The target is the ferrous iron transporter FeoA-like domain-containing protein.

Target sequence: MNLFQVKQDQTVKIIDLKKGEQYQDKNDPVLERLELLGFRVGESLQVLAKGLFGGDPVLVQIETSRFALRKNEAERIFVEITNGN

Starting antibody Fv, numbered sequentially along each chain: VH: QVQLVESGGGVVRPGRSLRLSCAASGFTFRIYDMNWVRQAPGKGLEWVAYINFFGSEKYYRDSVKGRFTISRDDSKNTLYLQMNSLRTEDTAVYYCARIFLAGGGGFILDEPNRVWGLGTTVTVSS VL: DIVMTQSPLSLSVTPGEPASISCRSSQSLLLNGDLYVLDWYLQKPGHSPQLLIYLAKDRKSGVPDRFSGSGSGTEYTLKISRVEAEDVGVYYCMQSLQSPLTFGQGTKLEIK

Here is the predicted structure of the unmutated complex.
């Protein structure tokens, strides 16, 4: 599932990162930026909140750092739910 | 250490142009959104312009739209403000600022995304 | 535009006494969840603004714990529990929830 599909208050682990549809044949600068910000395979994060209309932006926390991600950014990040582990 | 240093200010007559530069160091410049903020003598802070990390989105305050252009050169870690058709009301100290703006691309909410430069003075007088 | 209104605009305080500055926004600064995109800056004479409080209540690293922020929705407060001489300057609230970025008018803090 991608990060945009995750509900509020769930903890997840990043399992894959995929380019946006418009960048399939070239470097994706949004994905590169996400990686430099710390969104990498194996990182755990918590979904803190989602926007009232349409769930955009998604508020997430990695360790002590909080991020707001747009829908298209969150859709690049693929995760598995780890709550209750 | 994170640092922003502005340059290019000066004294000019109305109608002339200036180009401000902001040299960034101590951080990965190309992943951050950037702003110009100004302060007229004895007055408060006033936002001027914004550019996102990729350079694809630019916003301007209404009073400078069409006259000022924000740009960035990521290979030089430098932010620019081209100021054309300068007016006396543009007289201010101009600050380069790394501050997020909700409504652009994704952004860091915590304190690292709030960095100000030293300022450069622009005086427009006849 | 989101209008930011500070009060008072000037404040004269005896050293060691508390101070309180309020900031009101013309609309809610809620991003989503319970995070409010309201920052407090101090601009000391001759200097650029320096961050004190971000997201309404979080203190920047190295800022003394006598500074605290509170509020939600459209009303926010910066408190200084015991004012010191080094606290002199102009205090600004700022919102970065939407363009344009807007600031309060500033509150000048002086020592009595």
């Amino acid at each position: 599932m991608n990060l945009f599909q995750v509900k509020q208050d769930q903890t997840v682990k990043i399992i894959d990162l995929k380019k946006g549809e418009q960048y399939q044949d070239k470097n994706d600068p949004v994905l590169e930026r996400l990686e430099l910000l710390g969104f990498r395979v194996g990182e755990s994060l918590q979904v803190l909140a989602k926007g009232l209309f349409g769930g955009d932006p998604v508020l997430v926390q990695i360790e002590t750092s909080r991020f707001a991600l747009r829908k298209n950014e969150a859709e690049r990040i693929f995760v598995e739910i780890t709550n209750g582990n | 250490q994170v640092q922003l240093v502005e340059s290019g200010g000066g004294v000019v007559r109305p109608g002339r142009s200036l180009r401000l530069s902001c040299a960034a160091s101590g951080f990965t410049f190309r992943i951050y959104d950037m702003n110009w903020v100004r302060q007229a003598p004895g007055k408060g802070l006033e936002w001027v312009a914004y550019i996102n990390f990729f350079g694809s989105e630019k916003y301007y305050r209404d009073s400078v739209k069409g006259r000022f252009t924000i740009s960035r050169d990521d290979s030089k870690n430098t932010l620019y403000l081209q100021m054309n058709s300068l007016r006396t009301e543009d007289t201010a100290v101009y600050y380069c600022a790394r501050i997020f703006l909700a409504g652009g691309g994704g952004f860091i909410l915590d304190e690292p995304n709030r960095v100000w430069g030293l300022g450069t003075t622009v005086t427009v007088s006849s | 535009d989101i209008v930011m209104t500070q009060s008072p605009l000037s404040l004269s305080v005896t050293p060691g006494e508390p101070a309180s500055i309020s900031c009101r926004s013309s609309q809610s600064l809620l991003l989503n969840g319970d995070l409010y995109v309201l920052d407090w800056y101090l601009q000391k004479p001759g200097h650029s603004p320096q961050l004190l409080i971000y997201l309404a209540k979080d203190r920047k690293s190295g800022v003394p714990d006598r500074f605290s922020g509170s509020g939600s929705g459209t009303e926010y407060t910066l408190k200084i529990s015991r004012v010191e001489a080094e606290d002199v300057g102009v205090y600004y609230c700022m919102q970065s929830l939407q363009s344009p970025l807007t600031f309060g008018q500033g509150t000048k803090l002086e020592i009595k």

All structures and binding effects described here are computed, not measured.

## Design 1: heavy-chain G106S/F107I

Heavy-chain Gly106 hydrogen-bonds through its backbone to target Arg33 and Glu73, while heavy-chain Phe107 rests on target Ala68 and pairs with its backbone. The change is predicted to be harmless, and the starting design remains the template. Serine trades the Arg33 bond for packing and adds a bond to Glu73. Isoleucine keeps both Ala68 contacts, suggesting that the ring is dispensable.

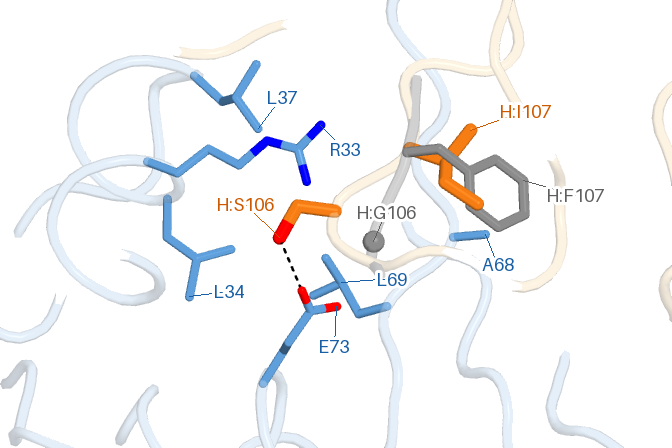
Heavy-chain G106S/F107I near target Arg33, Ala68 and Glu73, with old side chains gray, new ones orange and target residues blue. Each close-up shows one of several predicted models, with close polar atoms joined by dashes; the description keeps to bonds found in a majority of the models.

## Design 2: heavy-chain F107I/D110N

The same isoleucine accompanies a mutation of heavy-chain Asp110, which forms a salt bridge with target Arg66. This pair is predicted to be harmful. Asparagine hydrogen-bonds to target Thr64 and Arg66, but its missing charge is the likely cost. The isoleucine also loses its packing on target Ala68 here.

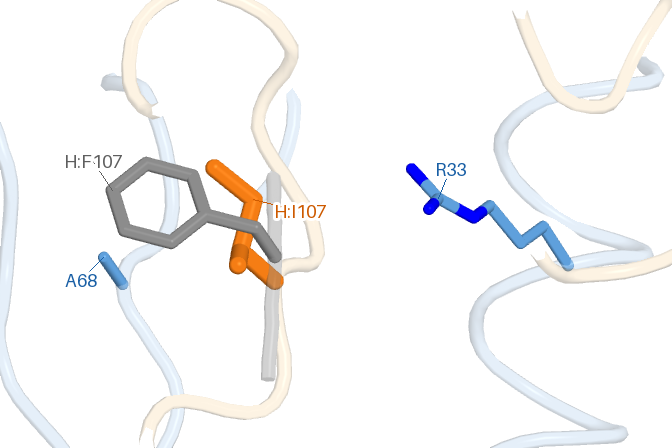
Heavy-chain F107I beside target Arg33 and Ala68.

## Design 3: heavy-chain I108M/D110N, light-chain L31I

Besides the Asp110 bridge from the heavy chain, this alters heavy-chain Ile108, against target Leu37 and Phe67, and light-chain Leu31, against target Pro57 and Leu59. The predicted effect is harmful. The bridge disappears, methionine reaches only Phe67, and the new isoleucine merely grazes the target. Lost charge and thinner packing may both contribute.

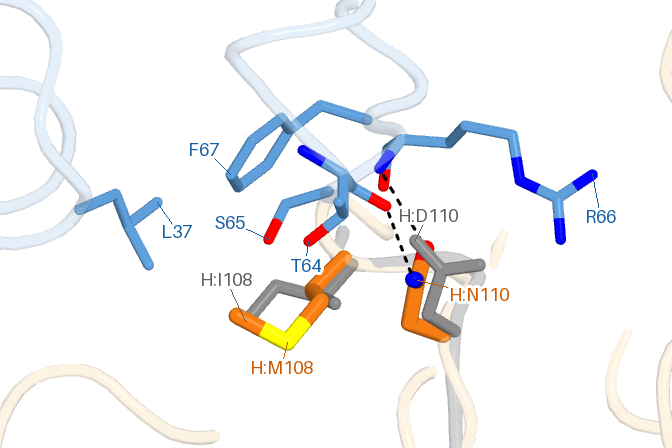
Heavy-chain I108M/D110N with target Leu37, Arg66 and Phe67.

## Design 4: heavy-chain G106L, light-chain N32V/D58E

Heavy-chain Gly106 offers only backbone bonds. Light-chain Asn32 touches target Lys50, Gly51, Pro57 and Leu59, and light-chain Asp58 pairs with target Arg66. The combination is predicted to be helpful and becomes the template.

Leucine keeps the backbone bonds and nestles against target Arg33, Leu34, Leu37 and Leu69. Valine covers target Ala49, Lys50, Pro57 and Leu59, and glutamate preserves the salt bridge. Burying the leucine-rich patch plausibly drives the gain, although no mutation is isolated.

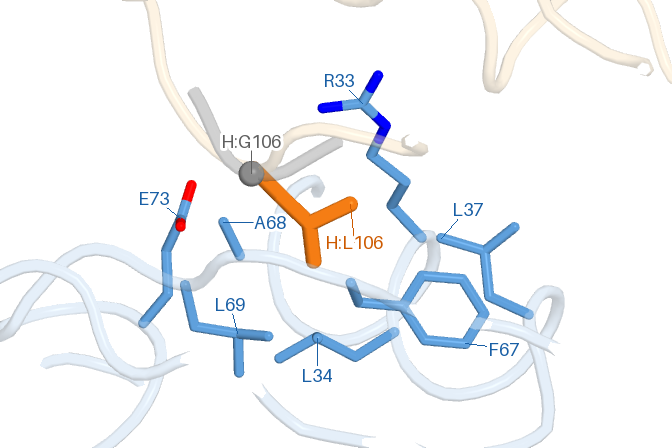
Heavy-chain G106L among target Arg33, Leu34, Leu37 and Leu69.

## Design 5: heavy-chain F53E/L106K/F107E

Charges replace heavy-chain Phe53, which lies on target Pro29, Val30 and Arg33, and heavy-chain Leu106 and Phe107, which cover the target's leucine patch and Ala68. The design is predicted to be very harmful. Both glutamates bridge to Arg33, but heavy-chain Asp33 loses its own bridge there, and lysine leaves the patch. The new ion pairs apparently cannot repay the lost hydrophobic contact.

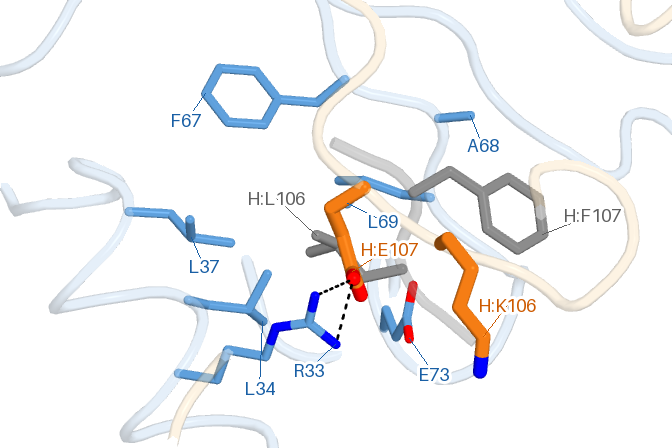
Heavy-chain L106K/F107E near target Arg33, Leu37 and Ala68.

## Design 6: heavy-chain R30L/F107Y

Heavy-chain Arg30 forms a salt bridge with target Glu32, and heavy-chain Phe107 sits on target Ala68. Replacing both is predicted to be harmless, and the template stays. Leucine finds target Leu36, while tyrosine keeps only the backbone bond. New packing, also from heavy-chain Phe100 and Leu109, may offset lost polar contacts, which include the bridge from light-chain Glu58.

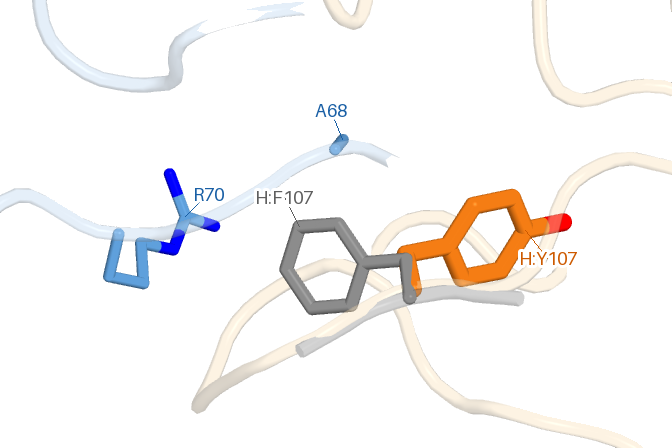
Heavy-chain F107Y beside target Ala68 and Arg70.

## Design 7: heavy-chain F54W/G103W/F107V

Heavy-chain Phe54 touches target Pro29, heavy-chain Gly103 skims target Arg70, and heavy-chain Phe107 meets target Ala68. These mutations are predicted to be harmless and are not carried forward. The binder's Trp54 additionally reaches target Tyr23, its Trp103 backbone bonds to Arg70, and its Val107 retains the backbone pairing. Extra bulk seems to buy little here.

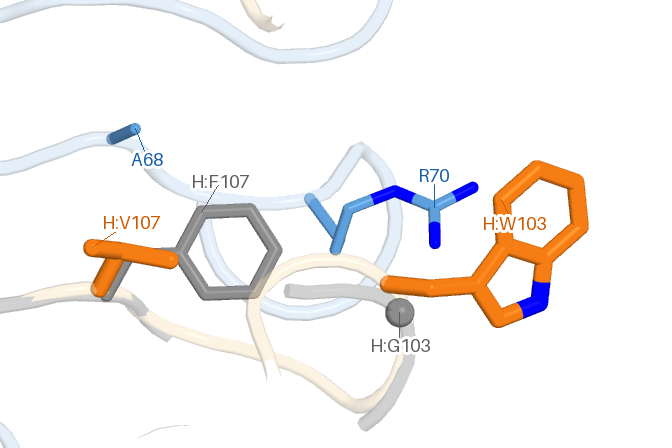
Heavy-chain G103W/F107V with target Ala68 and Arg70.

## Design 8: heavy-chain I31V/L106I, light-chain V32Y

Heavy-chain Ile31 lies against target Arg33, Leu36 and Leu37, heavy-chain Leu106 fills the leucine patch, and light-chain Val32 covers the surface around target Leu59. The prediction is that this set is very harmful. The new valine keeps its predecessor's contacts, but isoleucine misses target Leu37 and Leu69. Tyrosine loses target Lys50 while bonding to the Leu59 backbone, and the light-chain Glu58 bridge breaks. Isoleucine's branching next to the backbone may fit the patch poorly, though its share is uncertain.

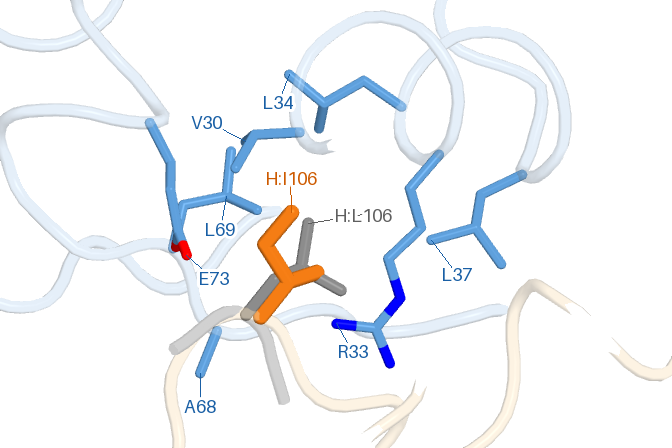
Heavy-chain L106I among target Leu34, Leu37, Leu69 and Glu73.

## Design 9: heavy-chain F54L/I99F

Heavy-chain Phe54 rests on target Pro29, whereas heavy-chain Ile99 has no stable contact with the target. Together the mutations are predicted to be helpful, and both enter the template. Leucine still touches Pro29 and the new phenylalanine gains no lasting partner, so their contacts do not explain the improvement.

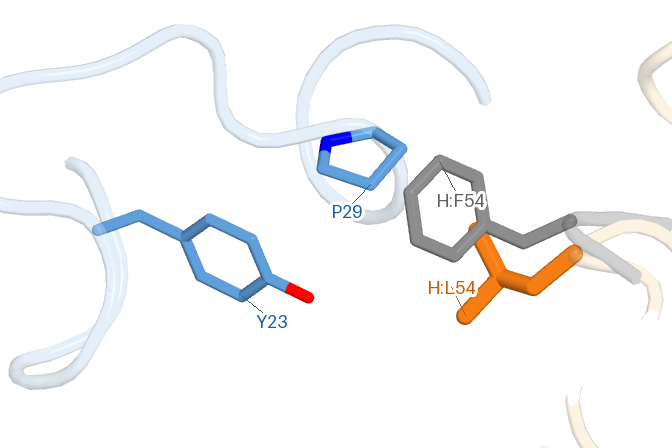
Heavy-chain F54L beside target Tyr23 and Pro29.

## Design 10: heavy-chain L106G, light-chain V32N

Two positions revert: heavy-chain Leu106, now also touching target Phe67, and light-chain Val32, on target Ala49, Lys50, Pro57 and Leu59. Going back is predicted to be harmful. Glycine keeps its backbone bonds but vacates the patch, and asparagine regains its bond to the Pro57 backbone. Heavy-chain Asp33 also loses its bridge. This supports a benefit from nonpolar packing at one or both positions.

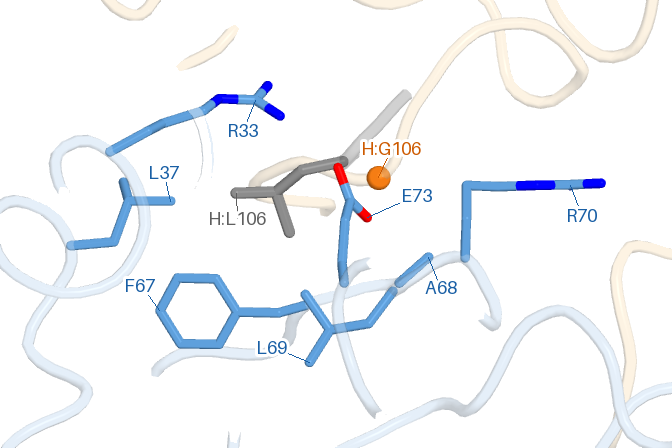
Heavy-chain L106G with target Arg33, Leu37, Phe67 and Leu69.

## Design 11: heavy-chain D33S/G103R/G105R

Heavy-chain Asp33 pairs with target Arg33, while heavy-chain Gly103 and Gly105 brush target Arg70. The predicted result is very harmful. Serine loses the bridge, and of the new arginines only Arg105 finds a steady partner, target Asn72. Removing an acid and adding positive charge near target arginines is probably unfavorable, and the loop may also miss its glycine flexibility.

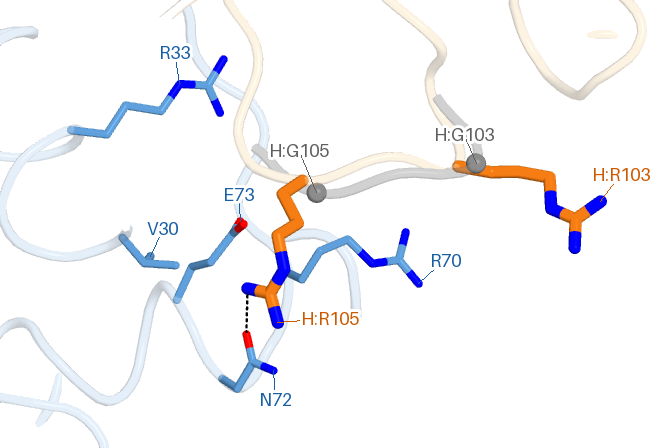
Heavy-chain G103R/G105R near target Arg33, Arg70 and Asn72.

## Design 12: heavy-chain A102E/G104Q/F107Y

Heavy-chain Ala102 has no steady partner, heavy-chain Gly104 grazes target Arg70, and heavy-chain Phe107 lies on target Ala68 and Arg70. This trio is predicted to be harmful. Glutamate gains a bridge to Arg70, but glutamine and tyrosine lose touch with it. Heavy-chain Leu106 loses its bond to target Arg33, and light-chain Glu58 its bridge. These losses may outweigh the new ion pair.

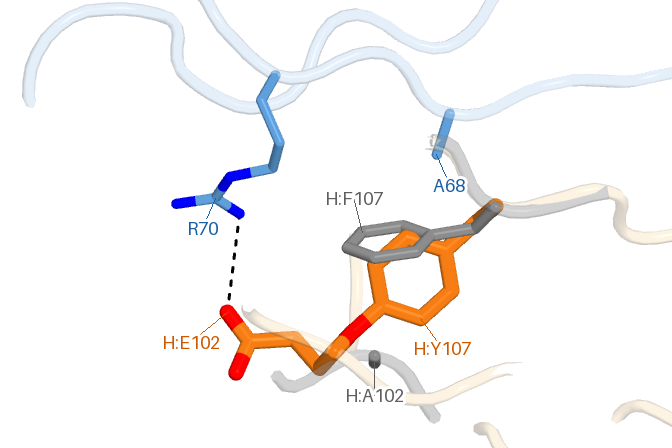
Heavy-chain A102E/F107Y beside target Ala68 and Arg70.

## Design 13: heavy-chain F53H/L106I, light-chain L31F

Heavy-chain Phe53 covers target Pro29, Val30 and Arg33, heavy-chain Leu106 occupies the patch, and light-chain Leu31 now only skims target Pro57 and Ala68. Changing them is predicted to be harmful. The new phenylalanine packs more closely, but histidine engages only Arg33, and isoleucine misses target Leu37, Phe67 and Leu69. Reduced hydrophobic coverage is the likely cause.

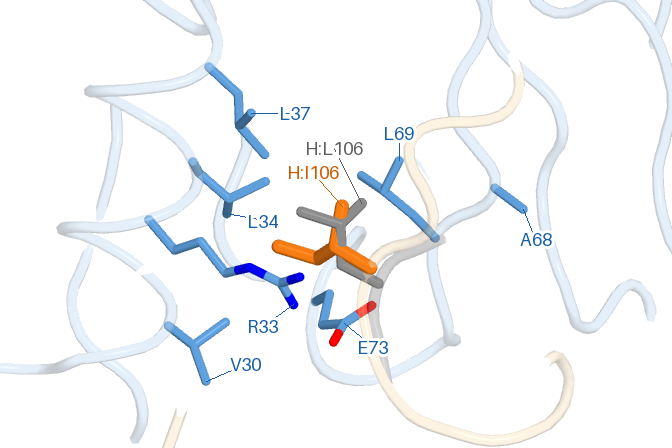
Heavy-chain L106I with target Arg33, Leu34, Leu37 and Leu69.

## Design 14: heavy-chain I31Q/F53Q/L109W

Heavy-chain Ile31 and Phe53 cover the target helix around Arg33. Heavy-chain Leu109 pairs backbones with target Arg66 and touches target Phe67. These mutations are predicted to be very harmful. Both glutamines give up helix packing, tryptophan loses the backbone bond and Phe67, and the heavy-chain Asp33 bridge breaks. Loosening helix and strand together probably explains the severity.

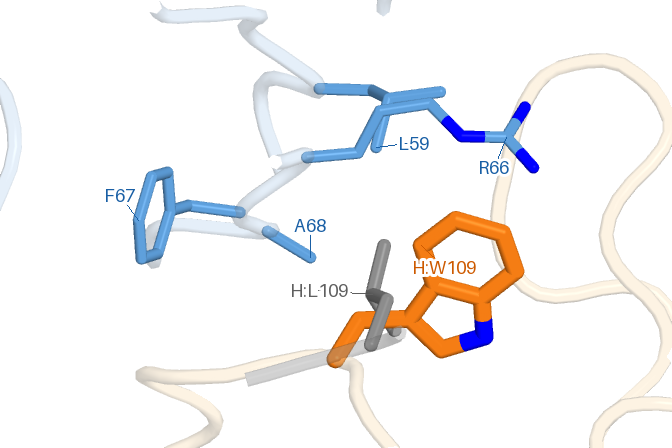
Heavy-chain L109W near target Leu59, Arg66 and Phe67.

## Design 15: heavy-chain I108V, light-chain V32L/E58K

Heavy-chain Ile108 contacts target Leu37 and Phe67, light-chain Val32 sits by target Pro57 and Leu59, and light-chain Glu58 bridges to target Arg66. The combination is predicted to be very harmful. Both aliphatic replacements keep their partners, whereas lysine puts a positive charge beside Arg66. Repulsion is the likeliest reason, though heavy-chain Leu106 and Phe107 also lose contacts.

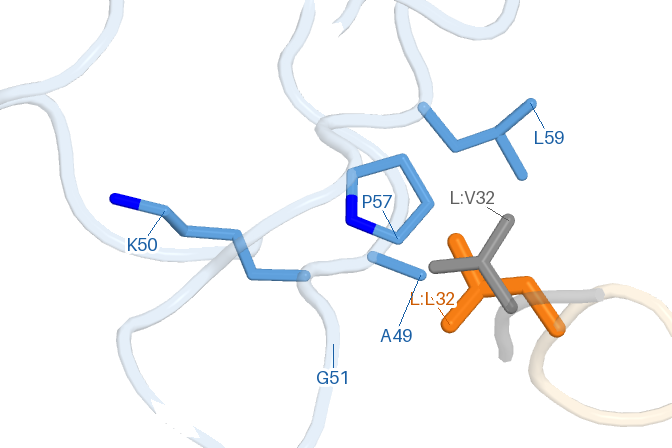
Light-chain V32L among target Ala49, Lys50, Pro57 and Leu59.

## Design 16: heavy-chain D110N, light-chain L31F

Heavy-chain Asp110 bridges to target Arg66, and light-chain Leu31 lightly touches target Pro57 and Ala68. The pair is predicted to be harmful. Phenylalanine settles against both neighbors, while asparagine hydrogen-bonds to the target backbone without a salt bridge. Every design carrying D110N falls behind, which points to the charge, although it is never tested alone.

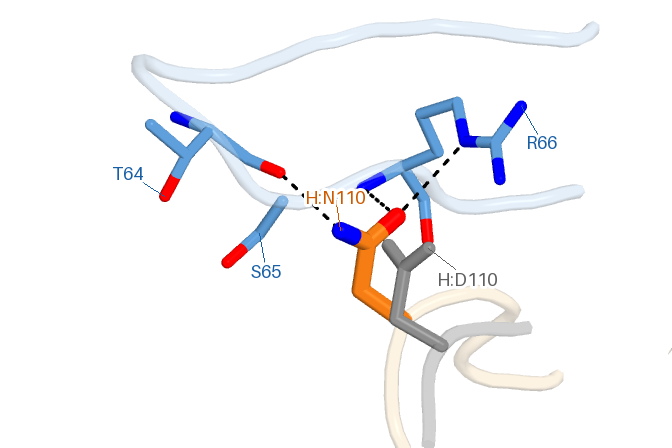
Heavy-chain D110N beside target Thr64, Ser65 and Arg66.

## What the predictions favor

Design 9 is the best overall, carrying heavy-chain F54L/I99F/G106L and light-chain N32V/D58E. It is predicted to be far better than the start, with a confidently modelled interface.

Final sequence: VH: QVQLVESGGGVVRPGRSLRLSCAASGFTFRIYDMNWVRQAPGKGLEWVAYINFLGSEKYYRDSVKGRFTISRDDSKNTLYLQMNSLRTEDTAVYYCARFFLAGGGLFILDEPNRVWGLGTTVTVSS VL: DIVMTQSPLSLSVTPGEPASISCRSSQSLLLVGDLYVLDWYLQKPGHSPQLLIYLAKERKSGVPDRFSGSGSGTEYTLKISRVEAEDVGVYYCMQSLQSPLTFGQGTKLEIK

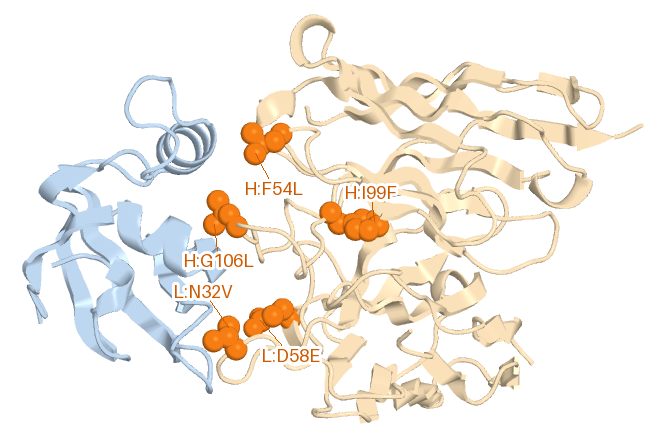
The final complex, with the target pale blue, the binder pale orange and side chains that differ from the start as orange spheres.

Because mutations come in groups, preferences at single positions are inferences. The predictions favor a hydrophobic center, with heavy-chain Leu106 against target Leu34, Leu37, Phe67 and Leu69, and heavy-chain Ile108 alongside. Heavy-chain positions 107 and 109 pair backbones with target Ala68 and Arg66, and position 107 can accept aliphatic or aromatic side chains. Nonpolar residues are also favored at heavy-chain 31, 53 and 54 along the target helix, and valine at light-chain 32.

Around this center, the predictions favor acids facing the target's arginines: heavy-chain Asp33 for Arg33, and heavy-chain Asp110 and light-chain Glu58 for Arg66. They disfavor designs that neutralize or reverse these charges, make the helix contacts polar, put tryptophan at heavy-chain 109, or replace heavy-chain Leu106, even with isoleucine.